# Side-chain substitutions in a minibinder against Altered inheritance of mitochondria protein 19

The target was Altered inheritance of mitochondria protein 19, from Mortierellaceae.

Target sequence: MATTSASALEYQRSTLYRLAASPYPEWSLSALCAASIPAAARLSPAMPHFGIVMGFSAIWAGSGYMKYVGDAENGSGTTTAWCLTYLFLNLRRTIRQPKPMPSLLVAGVFSNLVISGRKTLEVEFGI

Starting binder sequence: ERSEEYEAIAHAAVSFHLIAFVLALIDPASKPLLLEAFKIHIYTMIYAAIEIERERERERERN

Predicted structure:
Amino acid sequence: MATTSASALEYQRSTLYRLAASPYPEWSLSALCAASIPAAARLSPAMPHFGIVMGFSAIWAGSGYMKYVGDAENGSGTTTAWCLTYLFLNLRRTIRQPKPMPSLLVAGVFSNLVISGRKTLEVEFGI
Amino acid sequence: ERSEEYEAIAHAAVSFHLIAFVLALIDPASKPLLLEAFKIHIYTMIYAAIEIERERERERERN
């Protein structure tokens, strides 16, 4: 009998688990990051250096590819690590000067961190 | 000067993760290395966040 009071949590975990196995969150973030490259190149003080923006876009595209080929464990872990790094580097700037594009990037990063970070915590650190 | 050790450790973890990431994309045999690399990277970022919180805690205790 598996009727624990965790049924609602398992439903939510199943939803997040499906998203964590999917490359689409990472690819959406990568596309958003790539779309911000022109803003970064136009000397926007609120945007990270365009080289940094390009680097993060490539990394998230690659971690999404890892999920696409079936390696969701490494994809999720890589996404989590680089989302944390992005926030560590850029969150202060975005809060101090909240512009539309950097704010959208931070929101996308946080969403991906929730999706992939939950999986990483339960699979790699929670077990 | 200030926290150069933390910055050096963070740069090492980031560099190791990048190398492992590229290797795992080229050669699937490197996937166990990438697993360790992202764990180290995540741990390093969490450690940096904890150190920032300890600094804030000391400031609060003075007030």

All structures and outcomes described here were predicted by computation, and none was measured in an experiment.

## 1. Methionine 45 to glutamine

The binder's Met45, on its second helix, lay against target Leu84, Thr85 and Phe88. Glutamine was predicted to destabilize the complex severely. No reliable bound arrangement emerged, possibly because a polar amide suited this largely hydrophobic patch poorly. The starting sequence remained the working design.

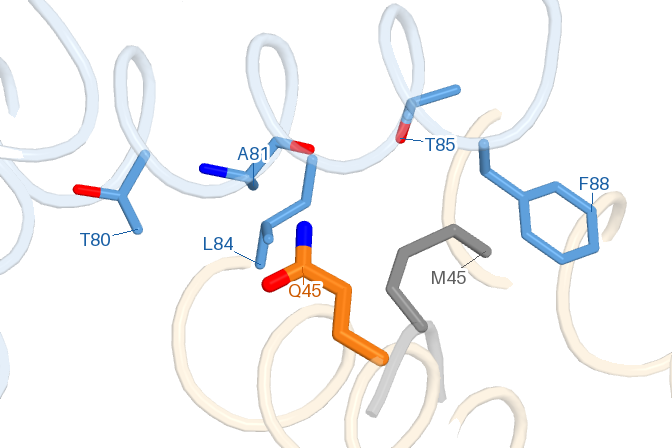
Methionine 45 (old side chain, gray) to glutamine (new, orange), overlaid on the earlier pose near target Leu84, Thr85 and Phe88 (blue). Only one of the repeated predictions is pictured each time, with dashes for its possible hydrogen bonds; some don't hold up in repeat predictions, and the text doesn't count them.

## 2. Phenylalanine 38 to tyrosine

On the same helix, Phe38 touched target Asn74, Gly77 and Glu124. Predicted binding was stronger with tyrosine, and this mutant became the working design. The ring kept the first two contacts and hydrogen-bonded to Glu124. That bond may have outweighed two losses elsewhere: binder Leu25's contact with target Met66, and a backbone hydrogen bond between binder Lys31 and target Asn74.

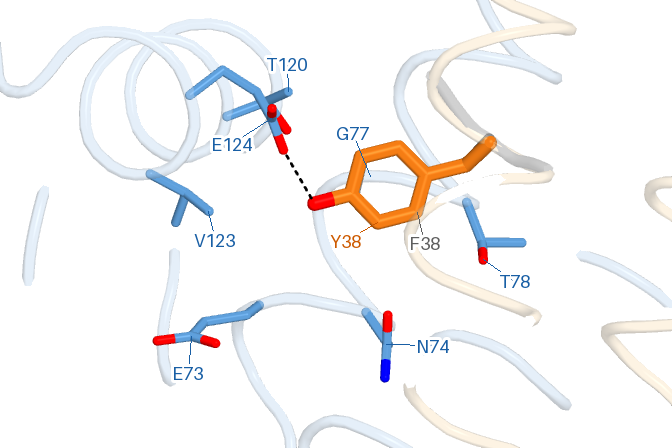
Phenylalanine 38 to tyrosine, with target Asn74, Gly77 and Glu124.

## 3. Valine 14 to threonine and methionine 45 to tyrosine

Val14, on the binder's first helix, rested on target Trp82, while Met45 now touched only target Thr85. The pair was predicted to be highly deleterious, leaving the binder's placement uncertain. Added polarity at position 14 or a rigid ring at 45 could have been responsible.

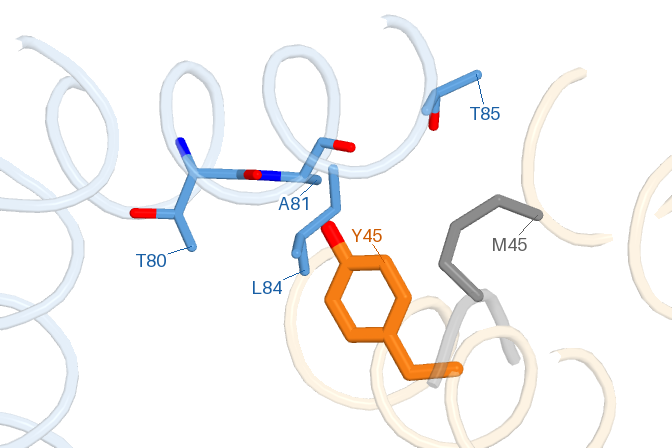
Methionine 45 to tyrosine, overlaid on the earlier pose near target Leu84 and Thr85.

## 4. Histidine 41 to tryptophan

Binder His41 sat against target Ala81 and Trp82 and hydrogen-bonded to Thr85. Predicted affinity was far lower with tryptophan, and no convincing complex formed. The larger ring probably could not fit while preserving that bond.

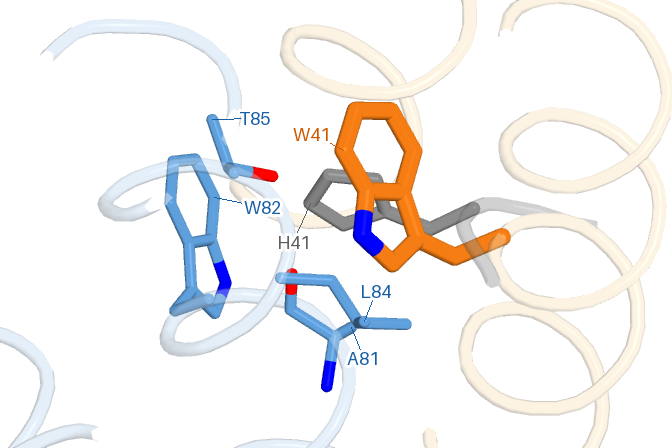
Histidine 41 to tryptophan, overlaid on the earlier pose near target Ala81, Trp82 and Thr85.

## 5. Histidine 17 to tyrosine and leucine 18 to phenylalanine

In the first helix, His17 touched and hydrogen-bonded to target Thr78 and Trp82, and Leu18 met target Ile59 and Trp82. Together the substitutions were predicted to impair binding greatly. The mutant had no dependable docking position, perhaps because the larger side chains crowded this site.

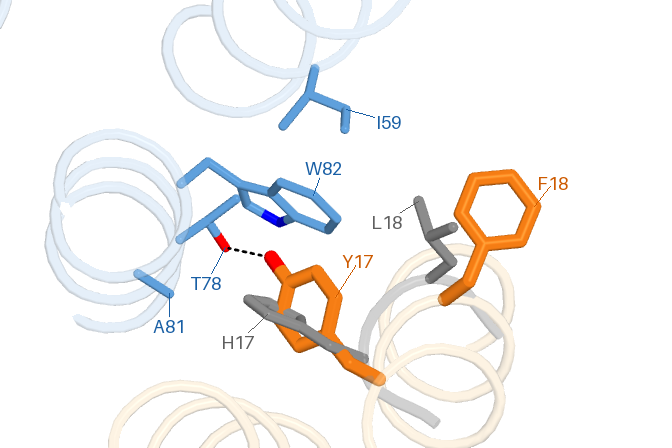
Histidine 17 to tyrosine and leucine 18 to phenylalanine, with target Ile59, Thr78 and Trp82.

## 6. Methionine 45 to threonine

Met45 contacted target Thr85 in the working design. With threonine, predicted binding was much weaker and the complex was poorly defined. Threonine is short and branches near the backbone, so it may have sacrificed both hydrophobic reach and helix stability.

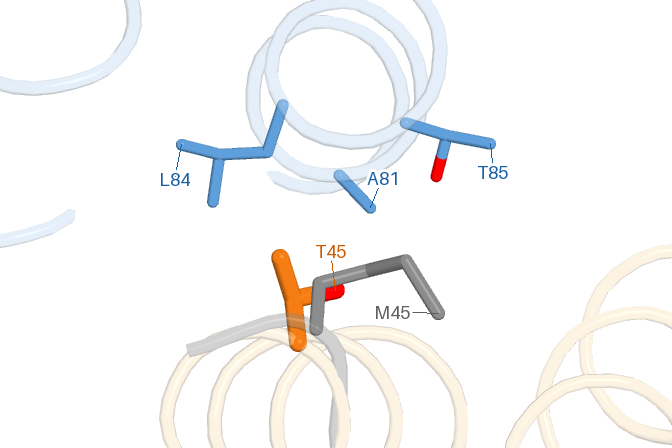
Methionine 45 to threonine, overlaid on the earlier pose near target Ala81, Leu84 and Thr85.

## 7. Phenylalanine 21 to leucine and lysine 31 to isoleucine

Binder Phe21 covered target Gly62, Ser63, Met66 and Thr78, and Lys31 formed a salt bridge with target Asp71. This combination was predicted to destabilize the complex heavily, and it gave no trustworthy structure. Losing the broad ring, the charge pair or both could explain that.

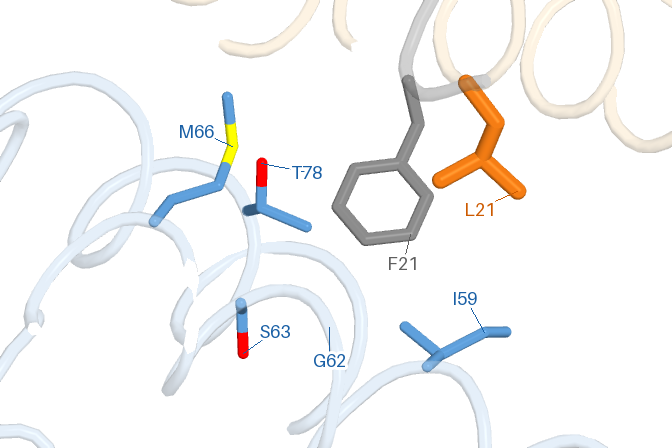
Phenylalanine 21 to leucine, overlaid on the earlier pose near target Gly62, Ser63 and Met66.

## 8. Tyrosine 43 to methionine

Tyr43, on the second helix, only grazed target Phe125. Methionine was predicted to be deleterious. It made no lasting target contact, and the binder sat differently. So faint an original contact did not readily explain the result.

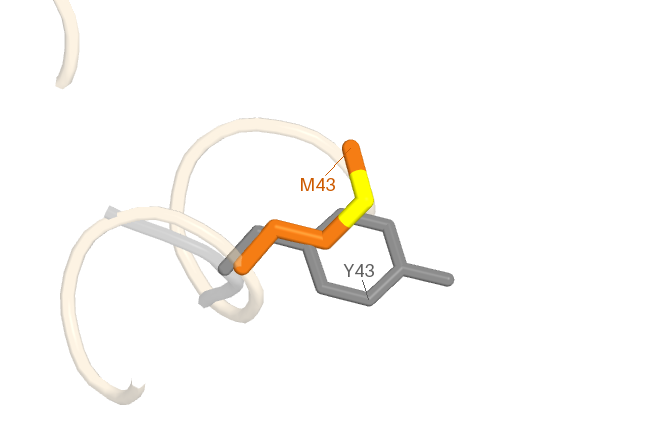
Tyrosine 43 to methionine, with the old binder overlaid on the new pose and no target residue close enough to draw.

## 9. Phenylalanine 21 to glutamine and leucine 34 to phenylalanine

Phe21 lay across target Gly62, Ser63, Met66 and Thr78, and binder Leu34 touched target Met66 and Asn74. The mutant's predicted affinity was much lower. Gln21 merely brushed target Thr78 and Trp82, and Phe34 kept only Met66. Among other shifts, binder His17 lost its hydrogen bond to Thr78. Removing the ring at 21 was a plausible cause, though never tested alone.

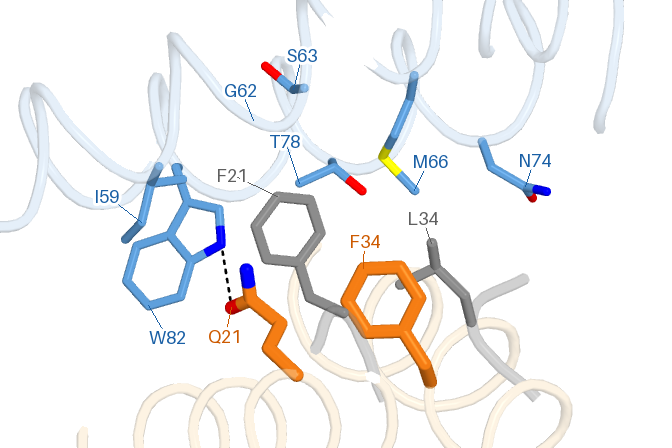
Phenylalanine 21 to glutamine and leucine 34 to phenylalanine, with target Met66, Asn74 and Thr78.

## 10. Tyrosine 38 to methionine

Binder Tyr38 leaned on target Asn74 and Gly77 and hydrogen-bonded to Glu124. Methionine was predicted to impair binding. It touched Gly77 and Glu124 but lost the bond and the Asn74 contact, and binder His17 no longer bonded to target Thr78. Hydrophobic bulk apparently could not replace a hydroxyl-bearing ring.

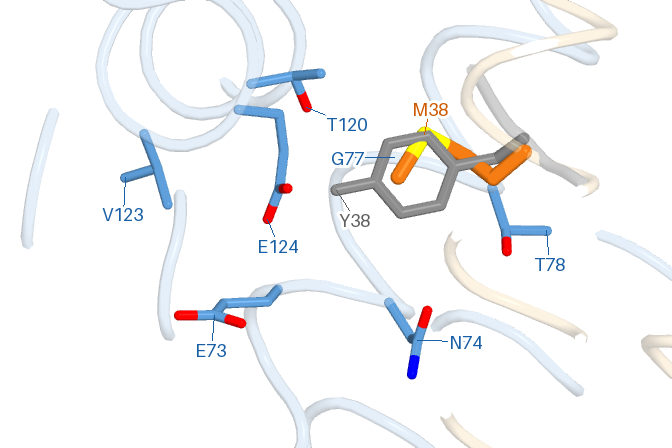
Tyrosine 38 to methionine, with target Asn74, Gly77 and Glu124.

## 11. Tyrosine 38 to glutamine and isoleucine 42 to leucine

Tyr38 spanned target Asn74, Gly77 and Glu124, and one turn along, Ile42 met target Thr80, Ala81 and Leu84. Predicted binding was weaker for the double mutant. Gln38 hydrogen-bonded to target Thr78 and Glu124 but left Asn74, Leu42 lost Leu84, and binder Lys39 lost its salt bridge to Glu124. The extra hydrogen bonds seemingly did not repay those losses.

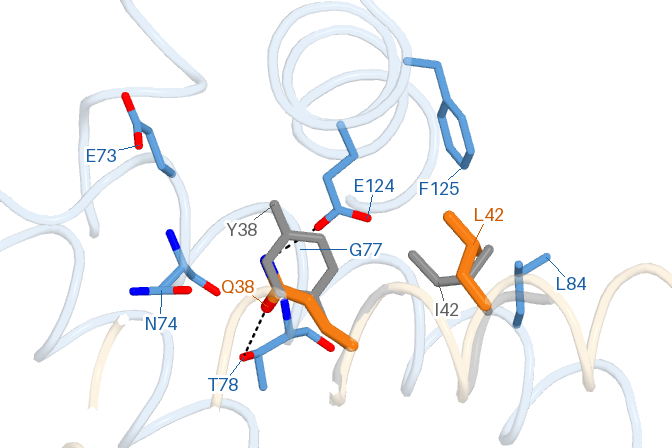
Tyrosine 38 to glutamine and isoleucine 42 to leucine, with target Thr78, Leu84 and Glu124.

## 12. Lysine 31 to arginine and histidine 41 to glutamine

Lys31 paired with target Asp71, and His41 engaged target Ala81, Trp82 and Thr85. These substitutions were predicted to be strongly deleterious, with no credible binding mode. Because arginine kept the positive charge, losing the histidine ring seemed the likelier cause, although the effects were not separated.

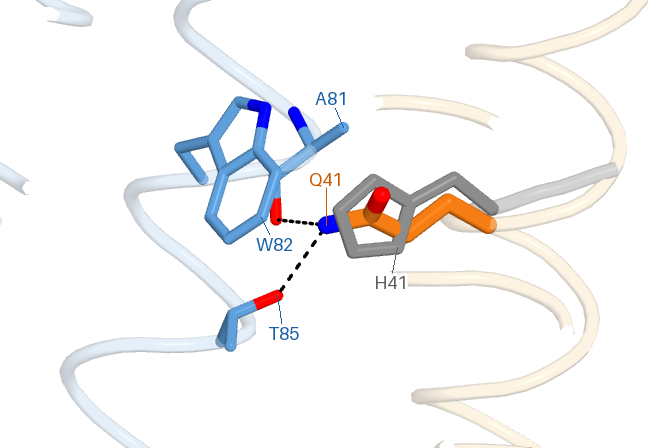
Histidine 41 to glutamine, with target Ala81, Trp82 and Thr85.

## 13. Valine 14 to methionine

Val14 had one target partner, Trp82. Methionine was predicted to improve binding and joined Tyr38 in the working design. Met14 touched the same tryptophan, while binder His17 stopped packing against it but kept its hydrogen bonds. The longer, flexible chain may have fitted the indole ring better, though the contacts alone did not show why.

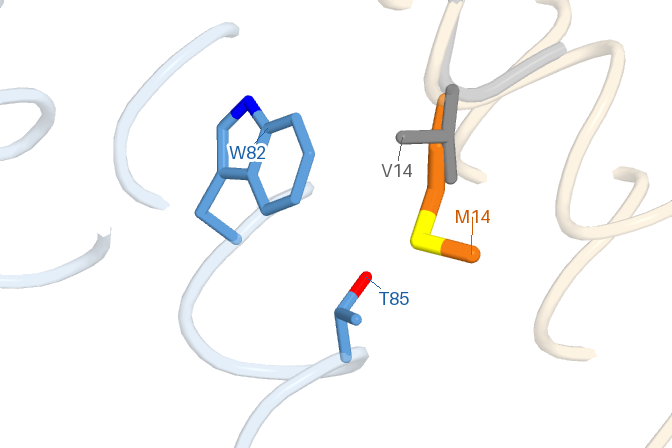
Valine 14 to methionine, with target Trp82 and Thr85.

## 14. Histidine 17 to glutamine

Binder His17 hydrogen-bonded to target Thr78 and Trp82 and rested against Thr78. Predicted affinity was far lower with glutamine, and the binder could not be placed reliably. Glutamine can also form hydrogen bonds, which suggested that the ring's shape and fixed geometry mattered.

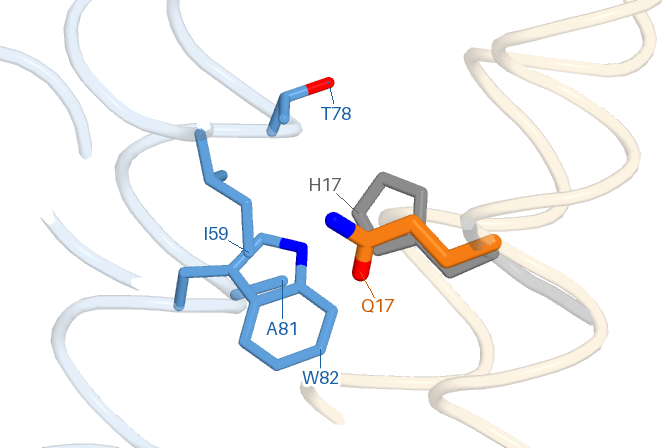
Histidine 17 to glutamine, overlaid on the earlier pose near target Thr78 and Trp82.

## 15. Alanine 49 to methionine

Farther down the second helix, Ala49 touched target Phe88. Methionine was predicted to be neutral and was not kept. It reached target Leu84 as well, but the cost of ordering a flexible chain may have offset that contact.

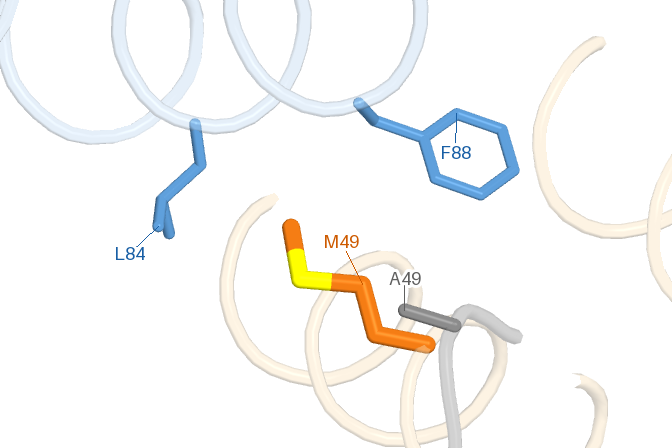
Alanine 49 to methionine, with target Leu84 and Phe88.

## 16. Arginine 56 to glutamate

Binder Arg56 sat close to another positive charge, target Arg92. Predicted binding was essentially unchanged with glutamate, so arginine stayed. Glu56 formed a salt bridge with Arg92, and binder Ile46 gained contact with target Leu84. Water may have screened these peripheral charges, making the pairing worth little.

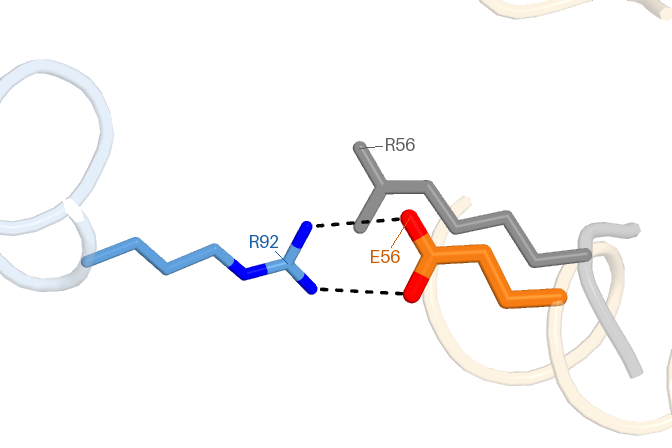
Arginine 56 to glutamate, with target Arg92.

## 17. Glutamate 1 to aspartate and alanine 48 to leucine

Neither Glu1, at the binder's tip, nor Ala48, on its second helix, steadily contacted the target in the working design. The pair was predicted to stabilize the complex, and both were kept. Leu48 reached target Phe88, binder Leu25 regained target Met66, and Asp1 stayed uninvolved. Added hydrophobic packing was the likelier explanation, although neither substitution was tried alone.

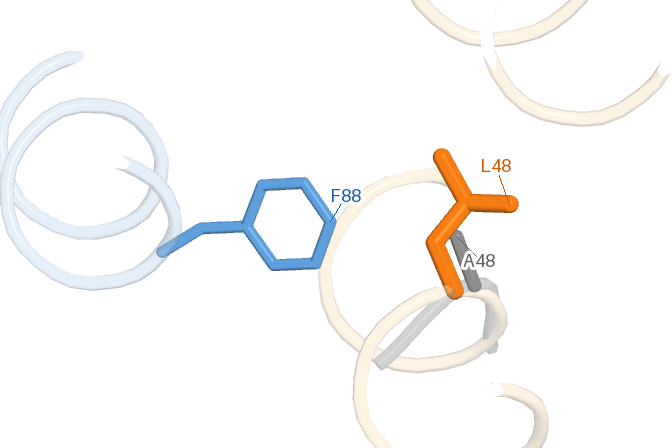
Alanine 48 to leucine, with target Phe88.

## What the predictions favored

The best design carried Asp1, Met14, Tyr38 and Leu48, and its predicted binding was far stronger than the starting binder's.

Final binder sequence: DRSEEYEAIAHAAMSFHLIAFVLALIDPASKPLLLEAYKIHIYTMIYLAIEIERERERERERN

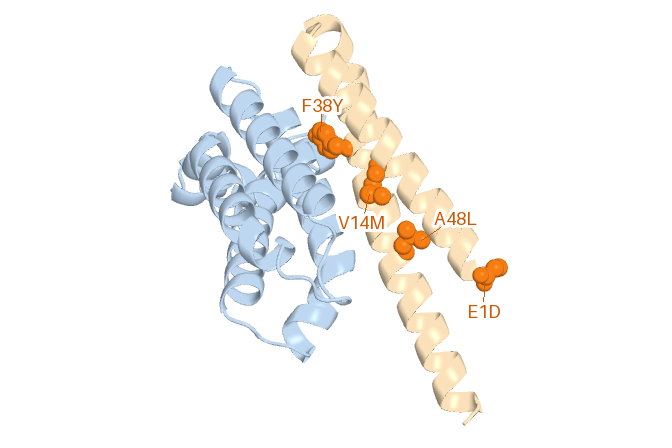
The final complex, with the target pale blue, the binder pale orange and side chains that differ from the start as orange spheres.

The predictions favored histidines at binder positions 17 and 41, hydrogen-bonding along the target helix that carries Thr78, Trp82 and Thr85. They also favored tyrosine at 38, combining ring packing with a bond to target Glu124. Hydrophobic side chains surrounded these polar anchors: methionine at 14 against target Trp82, methionine at 45 against target Thr85 and Phe88, and probably leucine at 48 against Phe88. Paired substitutions gave less direct support for keeping binder Leu18, Phe21, Leu34 and Ile42, along with Lys31 opposite target Asp71.

The predictions argued against replacing either histidine, putting polar side chains at 45, or giving up the aromatic rings at 38, 43 and probably 21. Extra bulk at 49 and a salt bridge at 56 added contacts without improving predicted binding.